# Nanobody swaps against a HicB-family protein from Lachnospira

The target was a Lachnospira protein of the HicB family, annotated as a predicted nuclease of the RNase H fold; the sequence used may be one domain of it.

Target sequence: MKSVDYYNDLPYKVRIIPNKTKDTFTVAYPELPEVISEGKTIEEALNKAKKAKYEWLSLAVKNGTKIVEPD

The binder was a 124-residue nanobody, numbered here sequentially along its chain.

Starting sequence: QVKLEESGGGLVQAGGSLRLSCAASERTASDHNMAWFRQAPGAEREFVAVILPGGDITYYADSVKGRFTISRDNAKVTVYLQMNNLKREDTAVYFCAVSKLSFIVGKAVQYDYWGQGTQVTVSS

All structures and binding outcomes below came from computation, and none was measured.

The site combined target strands bearing Asn19, Ile36 and Glu38, loops bearing Lys22 and Glu34, and a helical face bearing Ala52, Glu55, Trp56 and Leu59. In the starting design, the binder's CDR2 lay against the strands, while CDR3 reached the helix and Glu34.

## Trial 1: L101P and F103Y

When it came to L101P with F103Y, predicted binding got worse. In CDR3, Leu101 had rested on target Leu59, and Phe103 had nestled among target Glu34, Glu55, Trp56 and Leu59. The variant could not be placed reliably. Proline restricts the backbone and tyrosine adds a polar hydroxyl, but their effects could not be separated, and the starting design remained the running best.

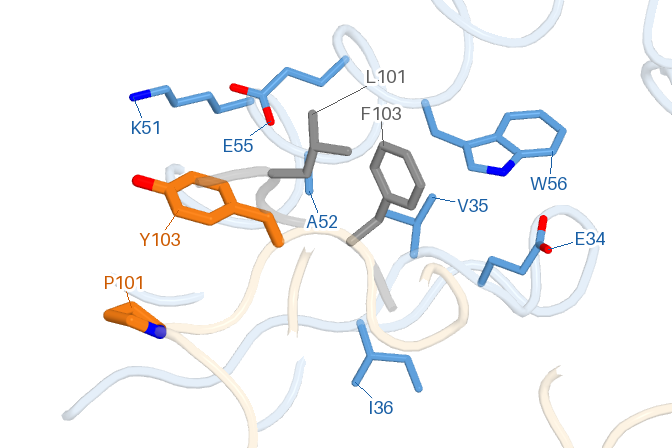
L101P and F103Y near target Glu34, Glu55 and Trp56, with old side chains in gray, new ones in orange and target residues in blue. Each close-up shows one of several predicted models, with close polar atoms joined by dashes; the text goes by what most predictions agree on, which may be fewer bonds.

## Trial 2: L101R

Carrying L101R alone, the binder was impaired in predicted binding relative to the running best. A long, charged side chain replaced the leucine beside target Leu59. No dependable pose emerged, so the contacts offered no explanation, and the swap was dropped.

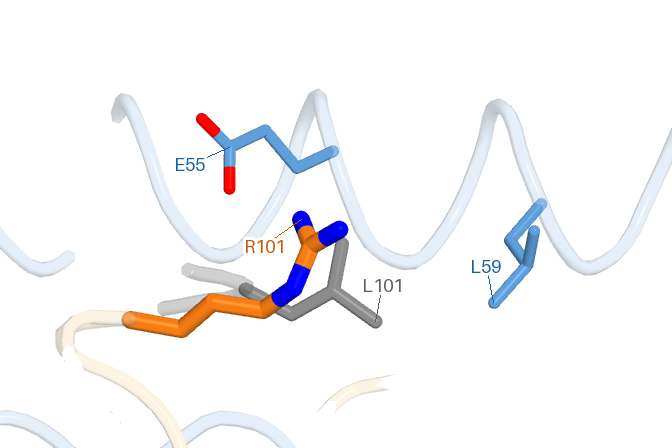
L101R with target Glu55 and Leu59.

## Trial 3: S102R

With S102R in place, the running best was outperformed as a predicted binder. Ser102 in CDR3 had touched target Ala52 and hydrogen-bonded to Glu55 through both backbone and side chain. Arginine kept the backbone bond, formed a salt bridge with Glu55 and lay along target Lys51, Ala52 and Glu55. Its reach and positive charge probably suited this stretch of helix, and it was carried forward.

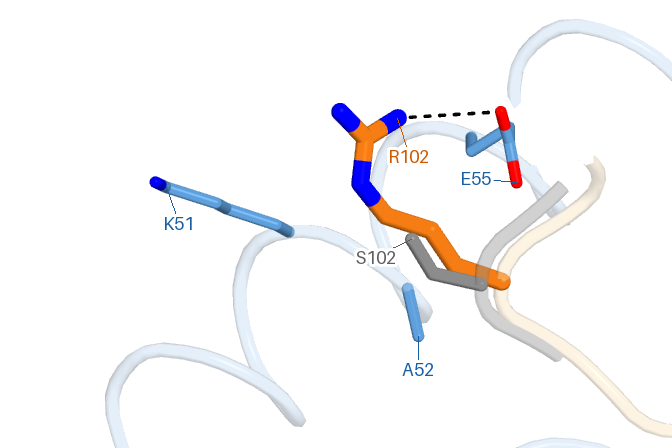
S102R with target Lys51, Ala52 and Glu55.

## Trial 4: F103I

For F103I, predicted binding got much worse. The phenylalanine's contacts with target Glu34, Glu55, Trp56 and Leu59 gave way to an uncertain pose. Isoleucine is also hydrophobic but is smaller and branched, suggesting that the shape of the ring mattered. Phe103 stayed.

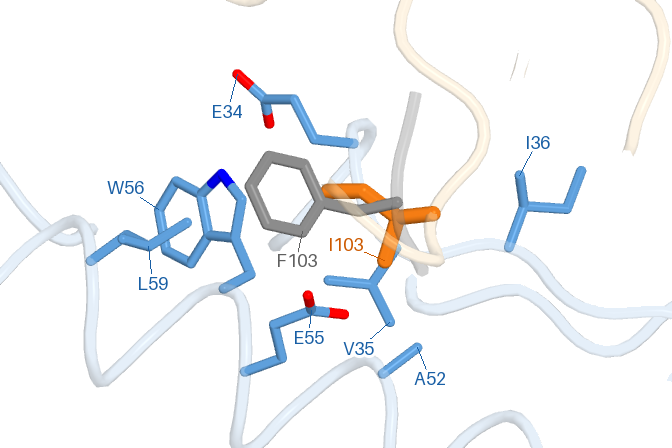
F103I with target Glu34, Glu55, Trp56 and Leu59.

## Trial 5: R102W

Carrying R102W, the binder was severely impaired in modelled binding, and the swap was discarded. Tryptophan could not reproduce the arginine's salt bridge to target Glu55, and its rigid bulk may have fitted poorly against Lys51 and Ala52. No reliable pose was available to confirm this.

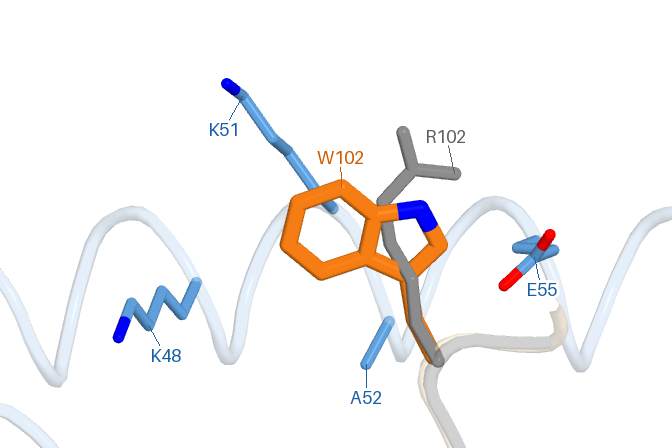
R102W with target Lys48, Lys51, Ala52 and Glu55.

## Trial 6: I57Y

With I57Y introduced, the running best remained by far the better predicted binder. Ile57 in CDR2 had sat against target Ile36 and Glu38, whereas the tyrosine variant found no convincing placement. A compact aliphatic side chain may fit this strand surface better than a long aromatic one.

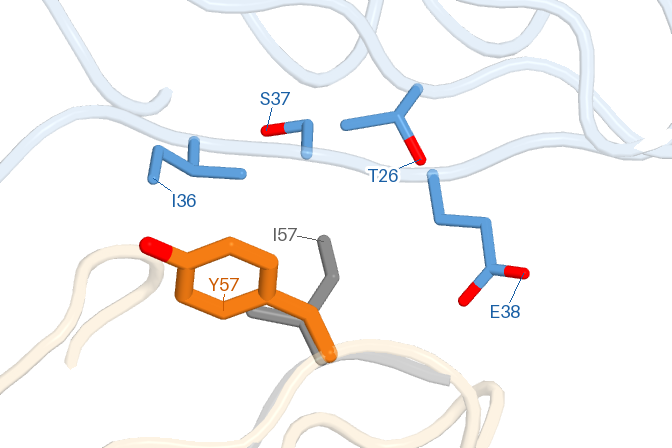
I57Y with target Thr26, Ile36, Ser37 and Glu38.

## Trial 7: F103K

When it came to F103K, predicted binding fell sharply and the swap was rejected. Although target Glu34 and Glu55 offered nearby negative charge, the lysine variant had no trustworthy pose. As with isoleucine, the likely cost was losing the flat ring against target Trp56 and Leu59.

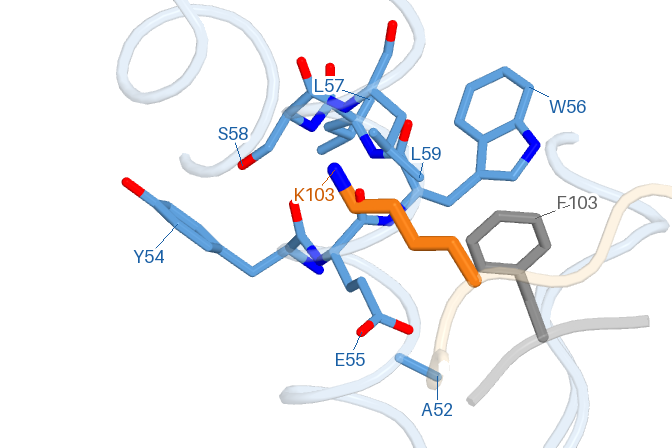
F103K, laid onto the earlier design's pose, with target Ala52, Glu55, Trp56 and Leu59.

## Trial 8: D56H and I57R

Carrying D56H and I57R, the binder was greatly impaired in predicted binding. Asp56 in CDR2 had hydrogen-bonded to target Asn19 and Thr24 and formed a salt bridge with Lys22, while Ile57 had covered target Ile36. Both replacements were larger and may have crowded the strands, but the pose was unresolved and neither could be blamed alone. Neither was kept.

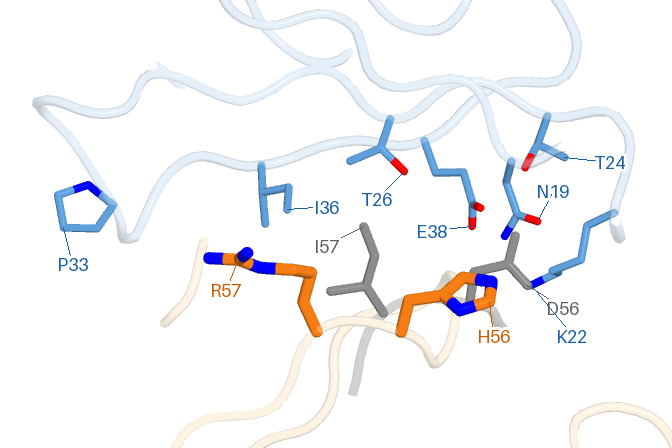
D56H and I57R with target Asn19, Lys22, Thr24, Ile36 and Glu38.

## Trial 9: G54N and G55N

With G54N and G55N together, the running best stayed far ahead in computed binding. Both CDR2 glycines had made backbone hydrogen bonds to target Glu38, and the variant lacked a credible pose. Glycine permits tight turns and close backbone approach, which one or both asparagines may have hindered.

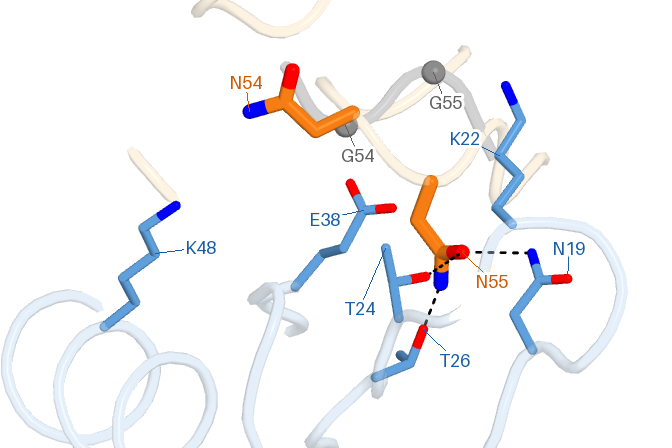
G54N and G55N with target Asn19, Lys22, Thr24 and Glu38.

## Trial 10: G54R

For G54R, predicted binding again got much worse, and Gly54 was retained. Arginine might have paired with target Glu38, which the glycine backbone had bonded, but the complex could not be modelled with confidence. Like the asparagine pair, it suggested that this turn accommodated side chains poorly.

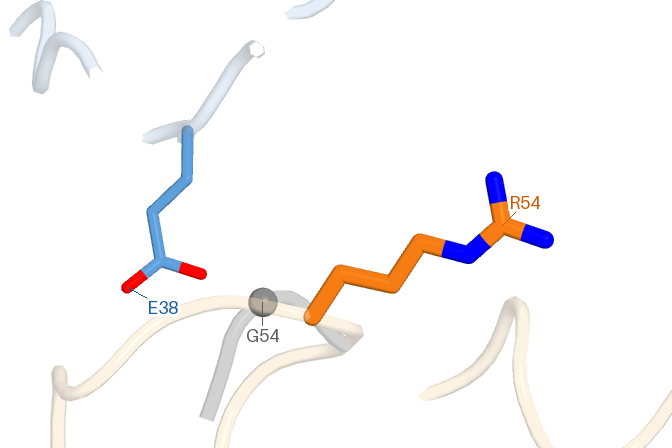
G54R, laid onto the earlier design's pose, with target Glu38.

## Trial 11: D56S

Carrying D56S, the binder was improved in predicted binding and became the running best. Aspartate had paired with target Lys22 but also sat close to the like-charged Glu38. Serine hydrogen-bonded to target Asn19, Lys22 and Glu38, and its backbone also bonded Glu38. Nearby, binder Gly54 lost its bond to Glu38, and Ile57 traded contact with Glu38 for target Ser37. Relief of charge repulsion plausibly outweighed the lost salt bridge.

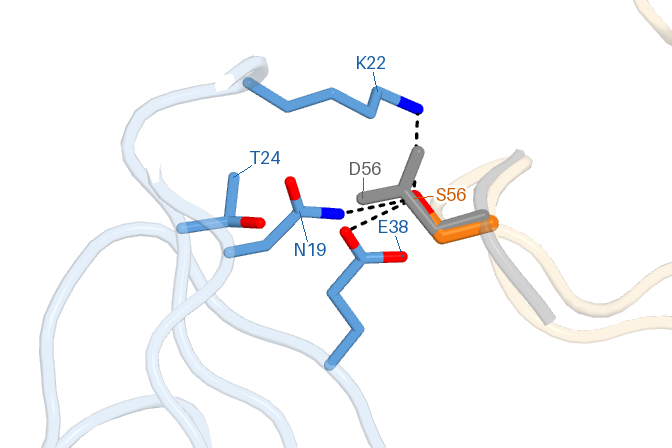
D56S with target Asn19, Lys22, Thr24 and Glu38.

## Trial 12: D31E

With D31E in place, the running best was roughly matched as a predicted binder. Neither acidic residue at this CDR1 position made lasting contact with the target, consistent with the lack of effect. Asp31 was kept.

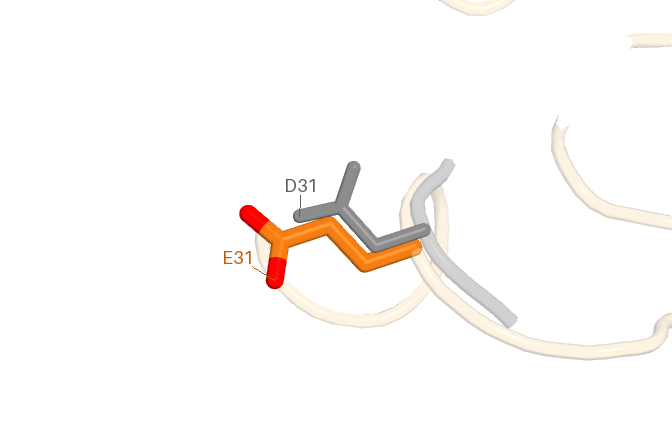
D31E, with no target residue close enough to be drawn.

## Trial 13: H32Y, L52G and V105P

When it came to H32Y, L52G and V105P together, predicted binding got better, and all three were carried forward. Position 32 in CDR1 and position 105 in CDR3 had no persistent target contact before or after, and L52G removed a CDR2 contact with target Ile36. Binder Ile57 regained target Glu38, while Ile104 lost its nonpolar contact with target Glu34. These contacts did not explain the gain; altered loop shape was possible, but no single swap could be credited.

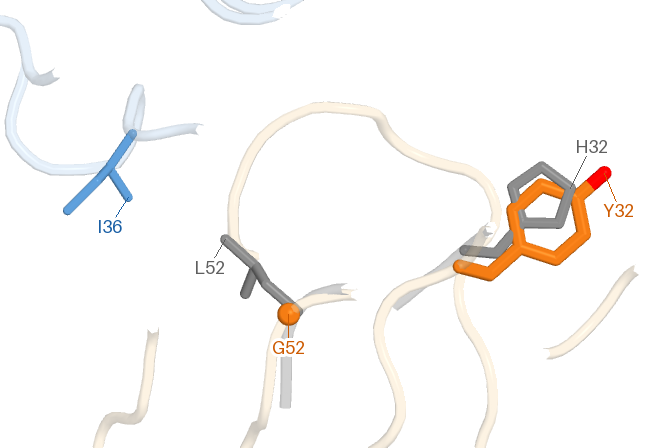
L52G and H32Y, with target Ile36.

## Trial 14: R102S

Carrying the reversion R102S, the binder was heavily impaired in predicted binding, so Arg102 stayed. Serine restored its hydrogen bond to target Glu55 but gave up the arginine's close fit along Lys51 and Glu55, and binder Ile104 lost contact with target Ile36. The running best no longer showed the Arg102 salt bridge, so the arginine's value probably lay partly in the surface its long side chain covered.

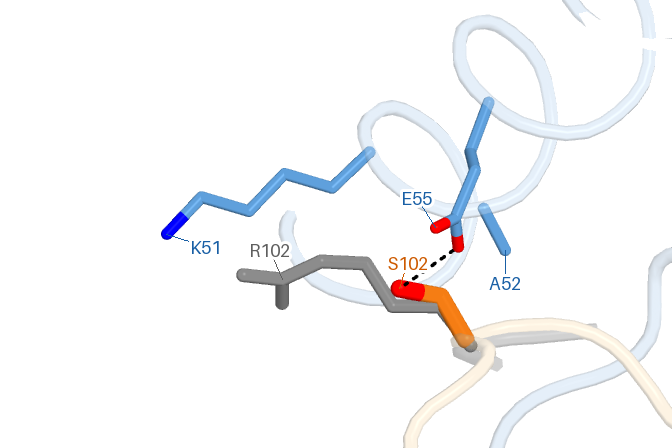
R102S with target Lys51, Ala52 and Glu55.

## Trial 15: Y59S and I104T

With Y59S and I104T introduced, the running best remained much the better predicted binder. Tyr59 in CDR2 had only grazed target Pro33 and Ile36. Ile104 had leaned on Ile36 and made a backbone-to-backbone hydrogen bond with target Glu34. The variant had no dependable pose. Both swaps removed nonpolar surface near Ile36, a possible cause that could not be assigned to either alone.

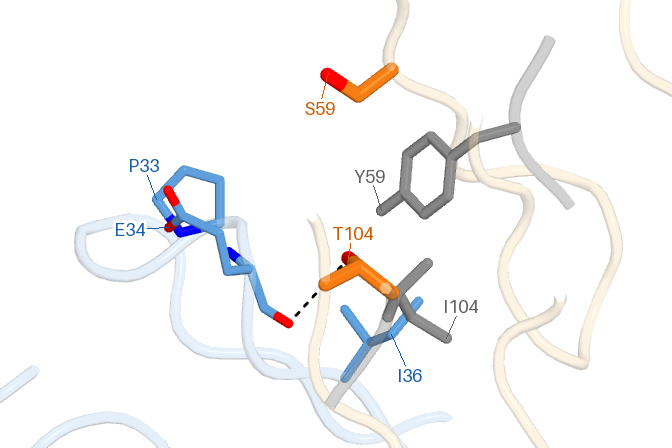
Y59S and I104T with target Pro33, Glu34 and Ile36.

## Trial 16: L101R and G106L

For L101R with G106L, predicted binding got better, and both CDR3 swaps were kept. Leu101 had by then only brushed target Glu55 and Leu59, whereas arginine formed a salt bridge with Glu55 and lay against Leu59. Leu106 reached target Glu34, where glycine had made no stable contact, and binder Tyr59 gained a hydrogen bond to the backbone of target Pro33. Since L101R alone had lowered predicted binding in trial 2, its effect may have depended on Leu106 or on the intervening swaps.

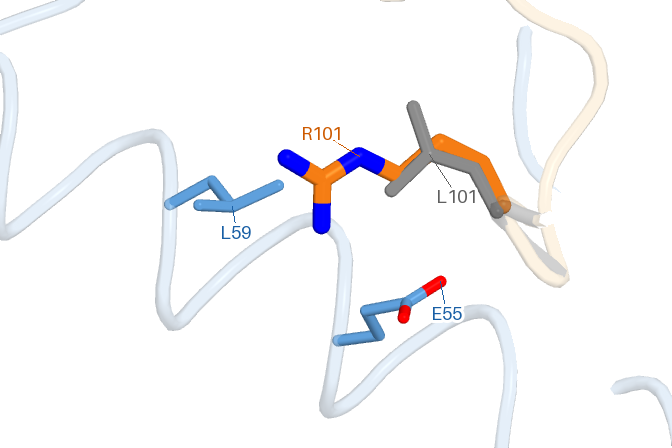
L101R with target Glu55 and Leu59.

## Trial 17: Q110F

Carrying Q110F, the binder was improved in predicted binding, and the swap was retained. Gln110 in CDR3 had scarcely reached target Glu34, while phenylalanine settled against target Leu59, probably extending the hydrophobic cover of the helix. Binder Tyr59 also gained contact with target Ile36, and the Leu106 backbone hydrogen-bonded to Glu34.

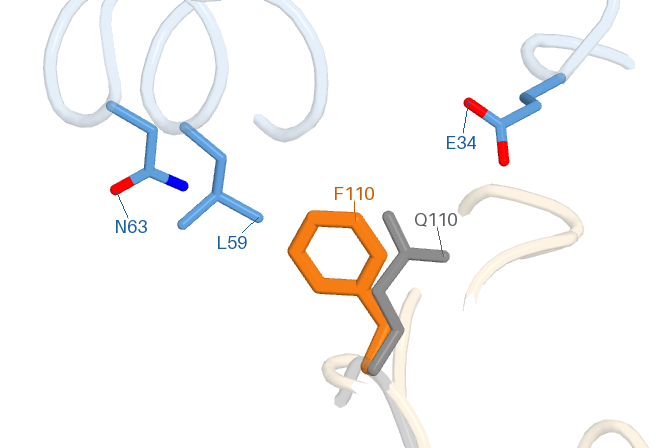
Q110F with target Glu34, Leu59 and Asn63.

## The final design

The best design overall carried H32Y, L52G, D56S, L101R, S102R, V105P, G106L and Q110F. Its predicted binding was far better than that of the start, and its interface was modelled with confidence.

Final sequence: QVKLEESGGGLVQAGGSLRLSCAASERTASDYNMAWFRQAPGAEREFVAVIGPGGSITYYADSVKGRFTISRDNAKVTVYLQMNNLKREDTAVYFCAVSKRRFIPLKAVFYDYWGQGTQVTVSS

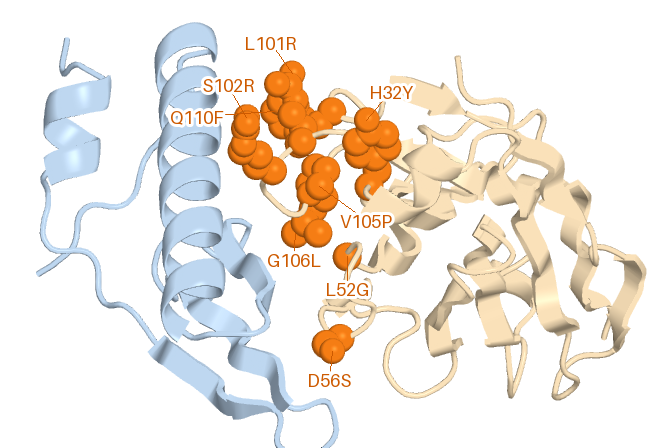
The whole final complex, with the target in pale blue, the binder in pale orange and side chains that differ from the start as orange spheres.

## What the predictions favored

On the target's helix, the predictions favored Phe103 against Trp56 and Leu59, with Phe110 adding cover on Leu59. Arg102 supplied a long side chain along target Lys51, Ala52 and Glu55. Arg101 paired with Glu55, but was favored only in a later design alongside Leu106. The backbones of binder Ile104 and Leu106 held target Glu34.

On the strands, the predictions favored binder Ile57, Tyr59 and Ile104 around target Ile36, a glycine turn at 54 and 55, and a small, neutral hydrogen-bonding residue at 56 between target Lys22 and Glu38.

They disfavored isoleucine or lysine at binder position 103, serine or tryptophan at 102, tyrosine at 57, arginine at 54 and aspartate at 56. Paired swaps that enlarged 54 and 55, enlarged 56 and 57, shrank 59 and 104, or combined Pro101 with Tyr103 also lowered predicted binding.